Interviewer: A phenylalanine sits in a loop at this site on a GFA family protein, and a 94-residue minibinder is modelled against it.

The target is: MPTGHCLCGAVTFTVSGESLNVSLCHCPSCKRAAGAPMVAWAMFERGAVDFTGAPLAAYASSEGVRRGFCGRCGTAVSYEADFMAGLIDLTVASFDDPAALPPTMHIFTRHREPWMTGTDTLEAFEELPPQ

The starting binder is: GPLPEEDRKEAAEVKRKLWIAFFKYFDGMTREQQDKFIELIRMVYRVRKGDDIDVDDVIRAVEEMQREFPDNEEAQRLFRKAKRVLRRIKRRRQ

A model of the two together, with the target as the first chain:
Amino acid sequence: MPTGHCLCGAVTFTVSGESLNVSLCHCPSCKRAAGAPMVAWAMFERGAVDFTGAPLAAYASSEGVRRGFCGRCGTAVSYEADFMAGLIDLTVASFDDPAALPPTMHIFTRHREPWMTGTDTLEAFEELPPQ
Amino acid sequence: GPLPEEDRKEAAEVKRKLWIAFFKYFDGMTREQQDKFIELIRMVYRVRKGDDIDVDDVIRAVEEMQREFPDNEEAQRLFRKAKRVLRRIKRRRQ
Repeated sequence: MPTGHCLCGAVTFTVSGESLNVSLCHCPSCKRAAGAPMVAWAMFERGAVDFTGAPLAAYASSEGVRRGFCGRCGTAVSYEADFMAGLIDLTVASFDDPAALPPTMHIFTRHREPWMTGTDTLEAFEELPPQ
Repeated sequence: GPLPEEDRKEAAEVKRKLWIAFFKYFDGMTREQQDKFIELIRMVYRVRKGDDIDVDDVIRAVEEMQREFPDNEEAQRLFRKAKRVLRRIKRRRQ
């Protein structure tokens, strides 16, 4: 069963089932909440997700939306909304094996940062750049 | 039981396209339409898993959703494709 945790390890979770959808979201709210240029979300039945350890803090970012994060370290972990009642999105980056959850679509690309195109052409270093 | 690999791939593609359509048409749907659309996607997921779900119930759910988008030809094409895939899976289960 896949598992995950926040940066500090206080929040942990286990998932009993396959994801319903894995997407890359470029919307302004996701970018701001995570401090990132996009967020990968894996969606599950809410009943398939067992949160363990410390409880998530929650922020009601708009009507019917709840964004879960670790109150200790700030890691964005979950998204729930009334339009998807009974479902939950988990940040792919919070999983212990995020490579097992490849996204299959982009959403809200109208809000994608223009510099996100072509990032594969940037000079790249496998580690920190050499001195 | 688990579907043959080809049927799993087709059902997964239908599921993916239904999610794309859901997000594409979200703002134009009532809450009831959104709920029905999500439930349809959940039903397709169950077919993909090989759950003991009555595929005729899933086909009827597609037909119900079709009636919610009478003037959207793109959505109609998606729903017709979804029904073709579901009917093929149903025949293979028999």

How are the variants judged?

Designer: Structures and binding changes alike are computed predictions, not measurements. Each variant is made from the best design so far, the incumbent, and compared with it.

Interviewer: What does Q34E, in the binder's second helix, do to binding strength?

Designer: Predicted strength decreases, so the edit is dropped. Q34 only grazes that loop phenylalanine, the target's F83, and with glutamate the binder cannot be placed reliably. The added charge may be unwelcome, but so faint a contact explains little.

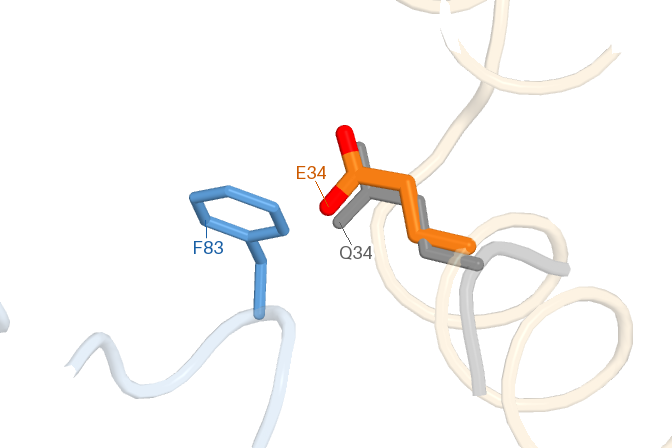
Q34E beside target F83, with the old side chain gray, the new one orange and the target's residues blue. Here and below, any dashes link polar atoms that lie close in one sampled model; the text follows the consensus of the predictions, so the two can differ.

Interviewer: Will the target be bound less tightly after F26M, in the first helix?

Designer: No, about equally tightly in the prediction, and F26 stays. Methionine rests against target F83 as the ring does, so another hydrophobic side chain seems able to serve. Binder F23 also picks up target M105, and binder I38 target M84, without a net benefit.

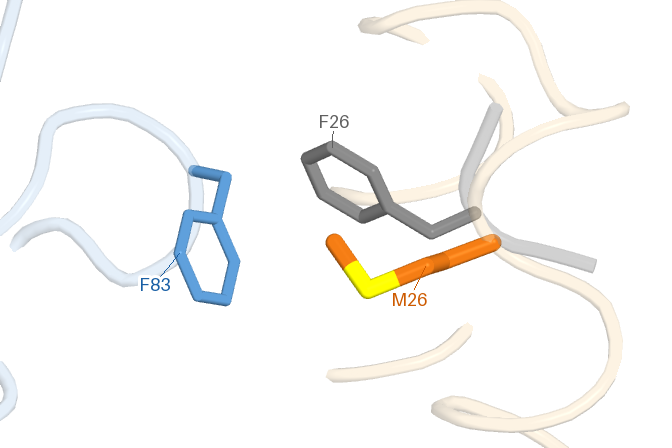
F26M beside target F83.

Interviewer: How would you characterise G28D together with D35I?

Designer: Greatly improved predicted binding, making this the incumbent. Position 28, in the first helix, has no lasting target contact before or after. In the second helix, D35 hardly reaches target F83, whereas isoleucine settles against it, and binder F23 gains target M105. Replacing a charge with a hydrocarbon beside an aromatic ring plausibly helps, but neither edit is tested alone.

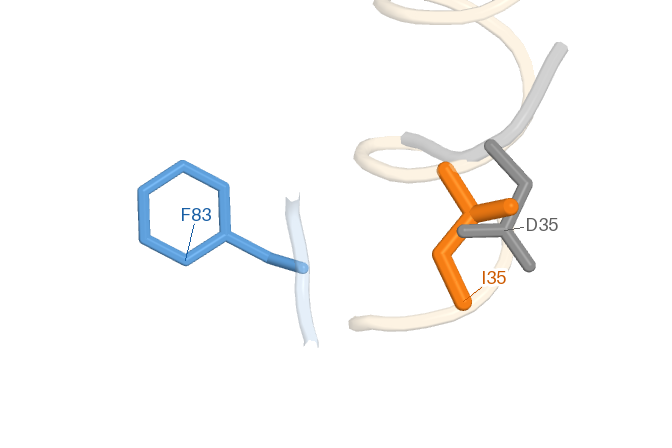
D35I beside target F83.

Interviewer: What is the impact of R16K with Q34F?

Designer: Computed binding strength falls sharply, and both are discarded. In the incumbent, first-helix R16 lies against target T104 and Q34 brushes target F83. The variant has no dependable placement, so the contacts cannot say whether the shorter positive side chain or the bulky ring is responsible.

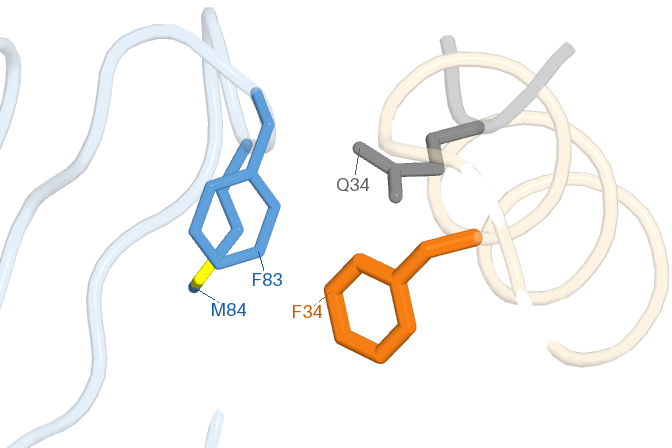
Q34F with target F83 and M84.

Interviewer: Does I38L, in the second helix, loosen the hold?

Designer: No, the modelled hold is about the same, so the incumbent stands. Isoleucine skims target F83 and L87, while leucine sits more fully against F83 and M84. Moving the branch rearranges hydrophobic contact to no evident advantage.

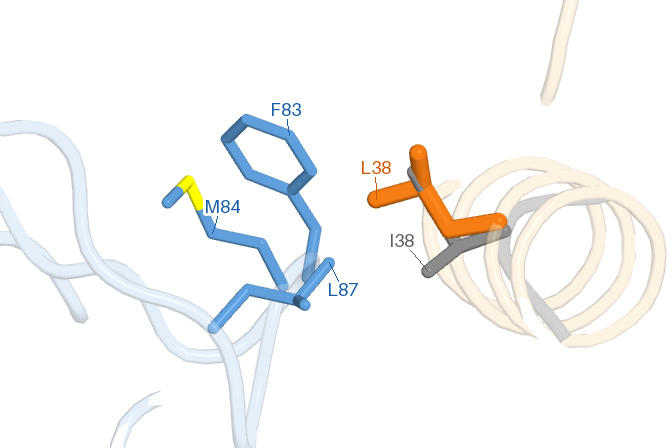
I38L with target F83, M84 and L87.

Interviewer: What is the outcome of F22I with F26Y?

Designer: Severely impaired binding is predicted, and neither is kept. Both first-helix phenylalanines lean on target F83, and after the edits no convincing complex emerges. Losing the ring at 22 or adding a polar hydroxyl at 26 could disturb that aromatic cluster, but the effects cannot be separated.

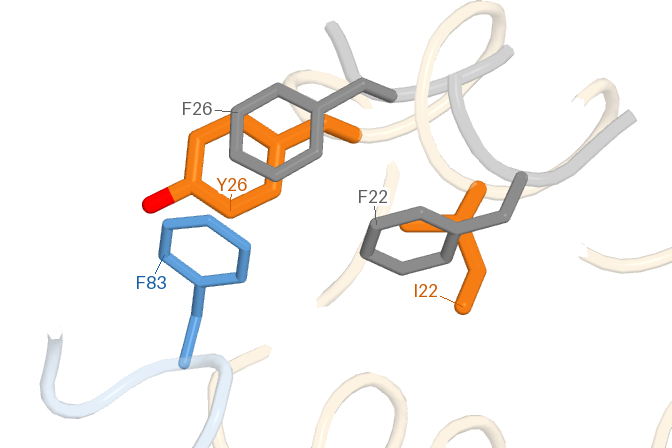
F22I and F26Y with target F83.

Interviewer: How does binding strength respond to W19I with R42F?

Designer: It drops steeply in the prediction, so the pair is rejected. W19, in the first helix, hydrogen-bonds to the target's L20 backbone and nestles among L20, N21, M43 and M105. R42, in the second, forms a salt bridge with target E45 and touches L87.

In the variant the binder shifts, with I19 meeting target F83 and M84, and F42 meeting target D82 and F83. Binder F23 loses target M105, and binder Y45 loses target E18. The original polar bonds may help set the binder's position, which purely hydrophobic replacements would do less precisely.

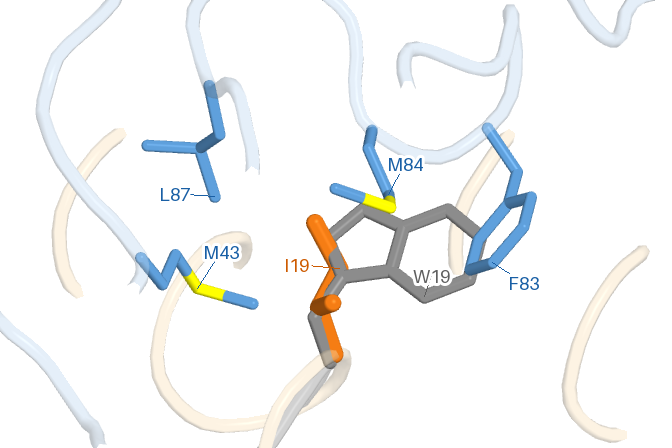
W19I with target M43, F83, M84 and L87, the old binder overlaid on the new pose.

Interviewer: Is the target held less tightly after I20V?

Designer: No, about as tightly by prediction, and I20 remains. Either side chain reaches from the first helix to M105 on a target strand, suggesting that isoleucine's extra carbon is dispensable.

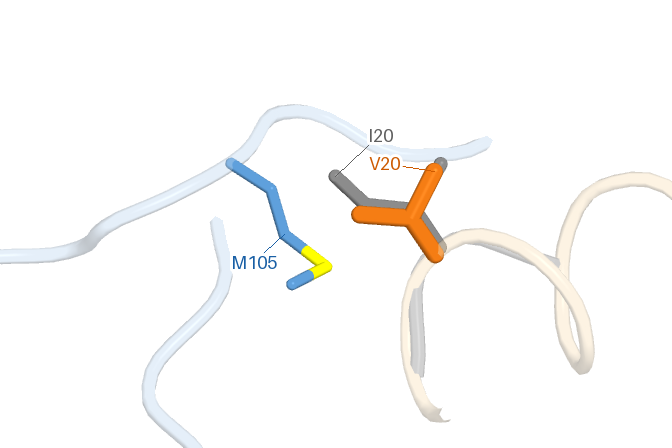
I20V beside target M105.

Interviewer: How would you describe R42F alone?

Designer: Heavily impaired computed binding, so arginine stays. Phenylalanine lies against target E45 but cannot form the salt bridge, and the contact with target L87 goes. Binder Y45 also loses its hydrogen bond to the target's E18 backbone. Arginine probably suits this spot because it offers both a greasy stem for the leucine and a positive tip for the glutamate.

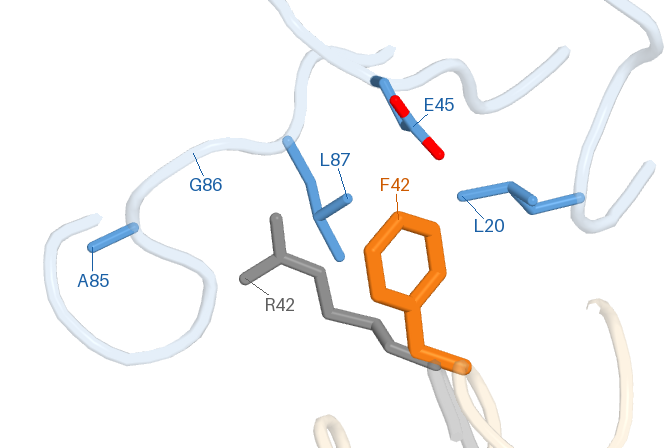
R42F with target L20, E45, A85, G86 and L87.

Interviewer: What effect does R16I have?

Designer: Expected binding strength decreases greatly, and the edit is set aside. Arginine rests on T104 in a target loop, while the isoleucine variant's position is uncertain. A long polar side chain may suit that spot better than a short, branched hydrophobic one, though this contact hardly explains so large a loss.

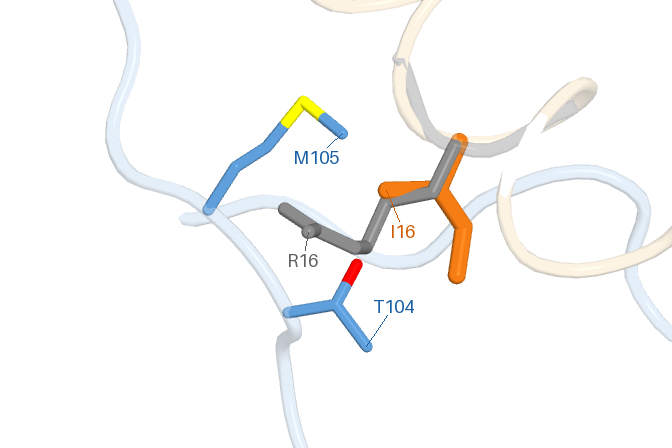
R16I with target T104 and M105, the variant overlaid on the earlier design's pose.

Interviewer: Will W19R with Y45I weaken the grip?

Designer: Yes, the predicted grip is far weaker, and the incumbent stands. The edits remove the tryptophan's broad ring from the target's strands, along with the second-helix tyrosine that touches target E18 and L20 and bonds to the E18 backbone. No trustworthy arrangement results, and either loss could be responsible.

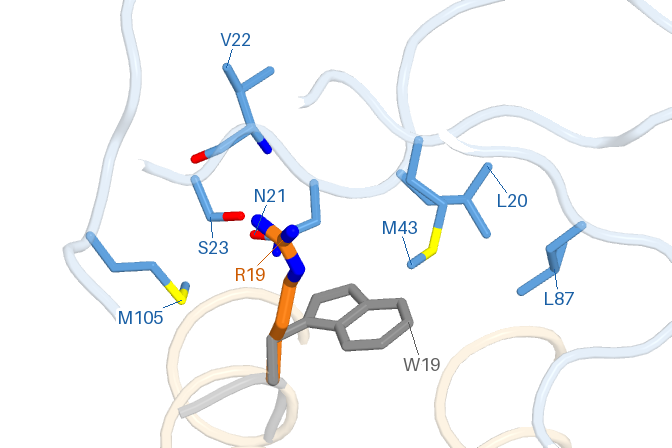
W19R with target residues including L20, N21, M43 and M105, the variant overlaid on the earlier design's pose.

Interviewer: How does I38V turn out?

Designer: Improved binding is predicted, and it joins G28D and D35I in the incumbent. Where isoleucine only brushes target F83 and L87, valine fits against F83 and M84, and binder R42 gains target G86. Leucine reaches F83 and M84 too without a benefit, so those contacts alone are not the explanation. Perhaps the smaller side chain lets the helix sit closer to the loop.

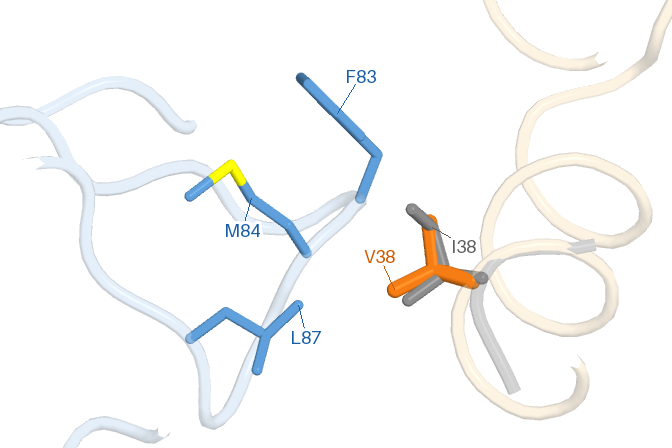
I38V with target F83, M84 and L87.

Interviewer: What happens to binding strength with F23Y and Y45R?

Designer: It decreases in the model, so neither carries forward. In the first helix, Y23 keeps the phenylalanine's contact with target I107 but loses M105. R45 retains the bond to the target's E18 backbone and the contact with L20, yet no longer lies against E18. Binder V38 also loses target M84, and binder R42 target G86. The fit appears looser, but neither edit can be singled out.

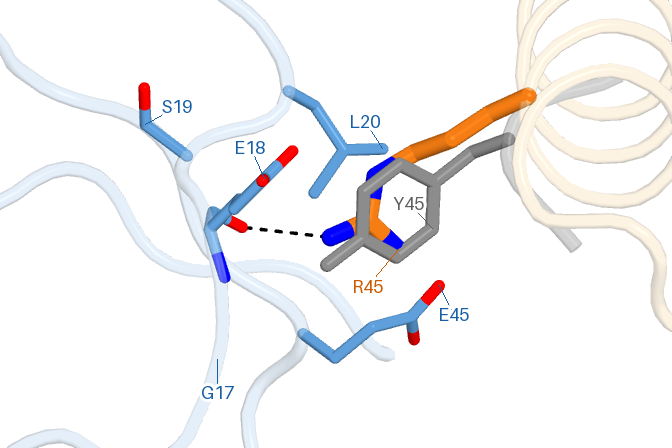
Y45R with target G17, E18, S19, L20 and E45.

Interviewer: On this incumbent, is the target bound less tightly after F26M?

Designer: No, predicted binding is about equal, and F26 is retained. Methionine now only grazes target F83, where phenylalanine makes fuller contact, which suggests that close packing from position 26 is not essential.

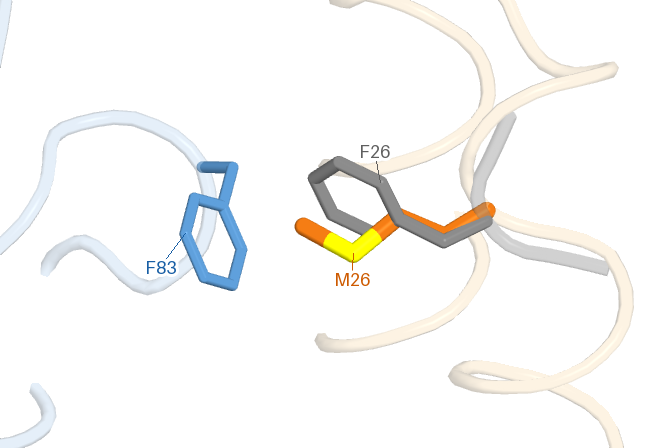
F26M beside target F83.

Interviewer: How would you characterise W19T?

Designer: Badly impaired binding in the prediction, so tryptophan stays. The variant cannot be positioned with any certainty. Threonine can donate a hydrogen bond, but is probably too short to reach the target's L20 backbone while covering N21, M43 and M105. This single edit shows that replacing W19 can be costly by itself, consistent with the pairs containing W19I and W19R.

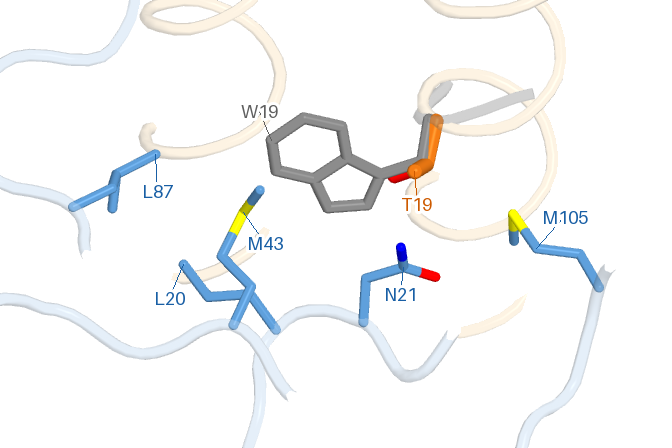
W19T with target L20, N21, M43, L87 and M105.

Interviewer: What is the impact of Y45H?

Designer: Predicted binding strength increases, and this becomes the incumbent. Histidine keeps the tyrosine's hydrogen bond to the target's E18 backbone and its contacts with E18 and L20, while binder R42 gains target L20. A smaller polar ring may do the same job and leave the arginine more room, though such similar contacts leave the reason uncertain.

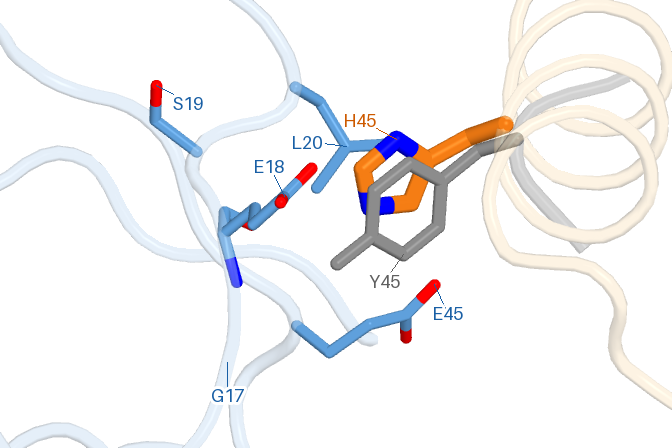
Y45H with target G17, E18, S19, L20 and E45.

Interviewer: Which design is best overall?

Designer: The one carrying G28D, D35I, I38V and Y45H. It is predicted to bind far better than the starting binder, with a confidently modelled interface.

Its sequence is: GPLPEEDRKEAAEVKRKLWIAFFKYFDDMTREQQIKFVELIRMVHRVRKGDDIDVDDVIRAVEEMQREFPDNEEAQRLFRKAKRVLRRIKRRRQ

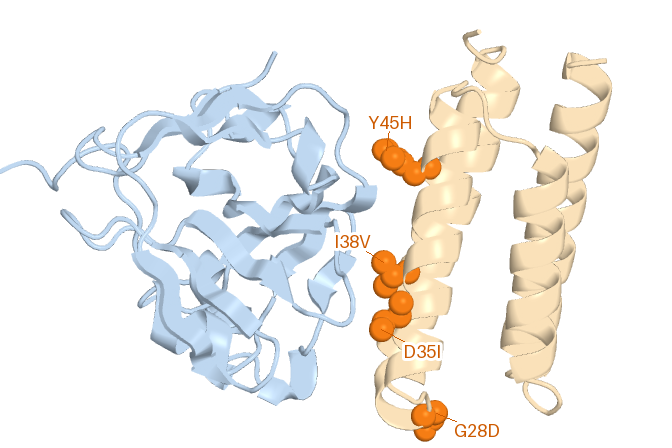
The whole final complex, with the target pale blue, the binder pale orange and the side chains that differ from the start as orange spheres.

Interviewer: What does this target want from a binder?

Designer: The predictions favor tryptophan at binder position 19, spread across the target's strands and bonded to the L20 backbone, and arginine at 42, paired with target E45. They also favor keeping R16, for less obvious reasons.

Around the target's F83 and M84 they favor hydrophobic side chains: the binder's F22 and F26, isoleucine at 35, introduced only alongside D28, and a small valine at 38. Binder I20 and F23 cover target M105, with F23 also reaching I107. Beside target E18, histidine at 45 does best of the residues tried, while binder R48 supplies a salt bridge whose importance is untested.

Valine at 20 and methionine at 26 appear tolerated. The predictions argue against shrinking W19, putting a hydrophobic residue in place of R16 or R42, or placing glutamate at 34. Swapping the binder's F22 for isoleucine, or F23 or F26 for tyrosine, also calls for caution, although that evidence comes only from paired edits.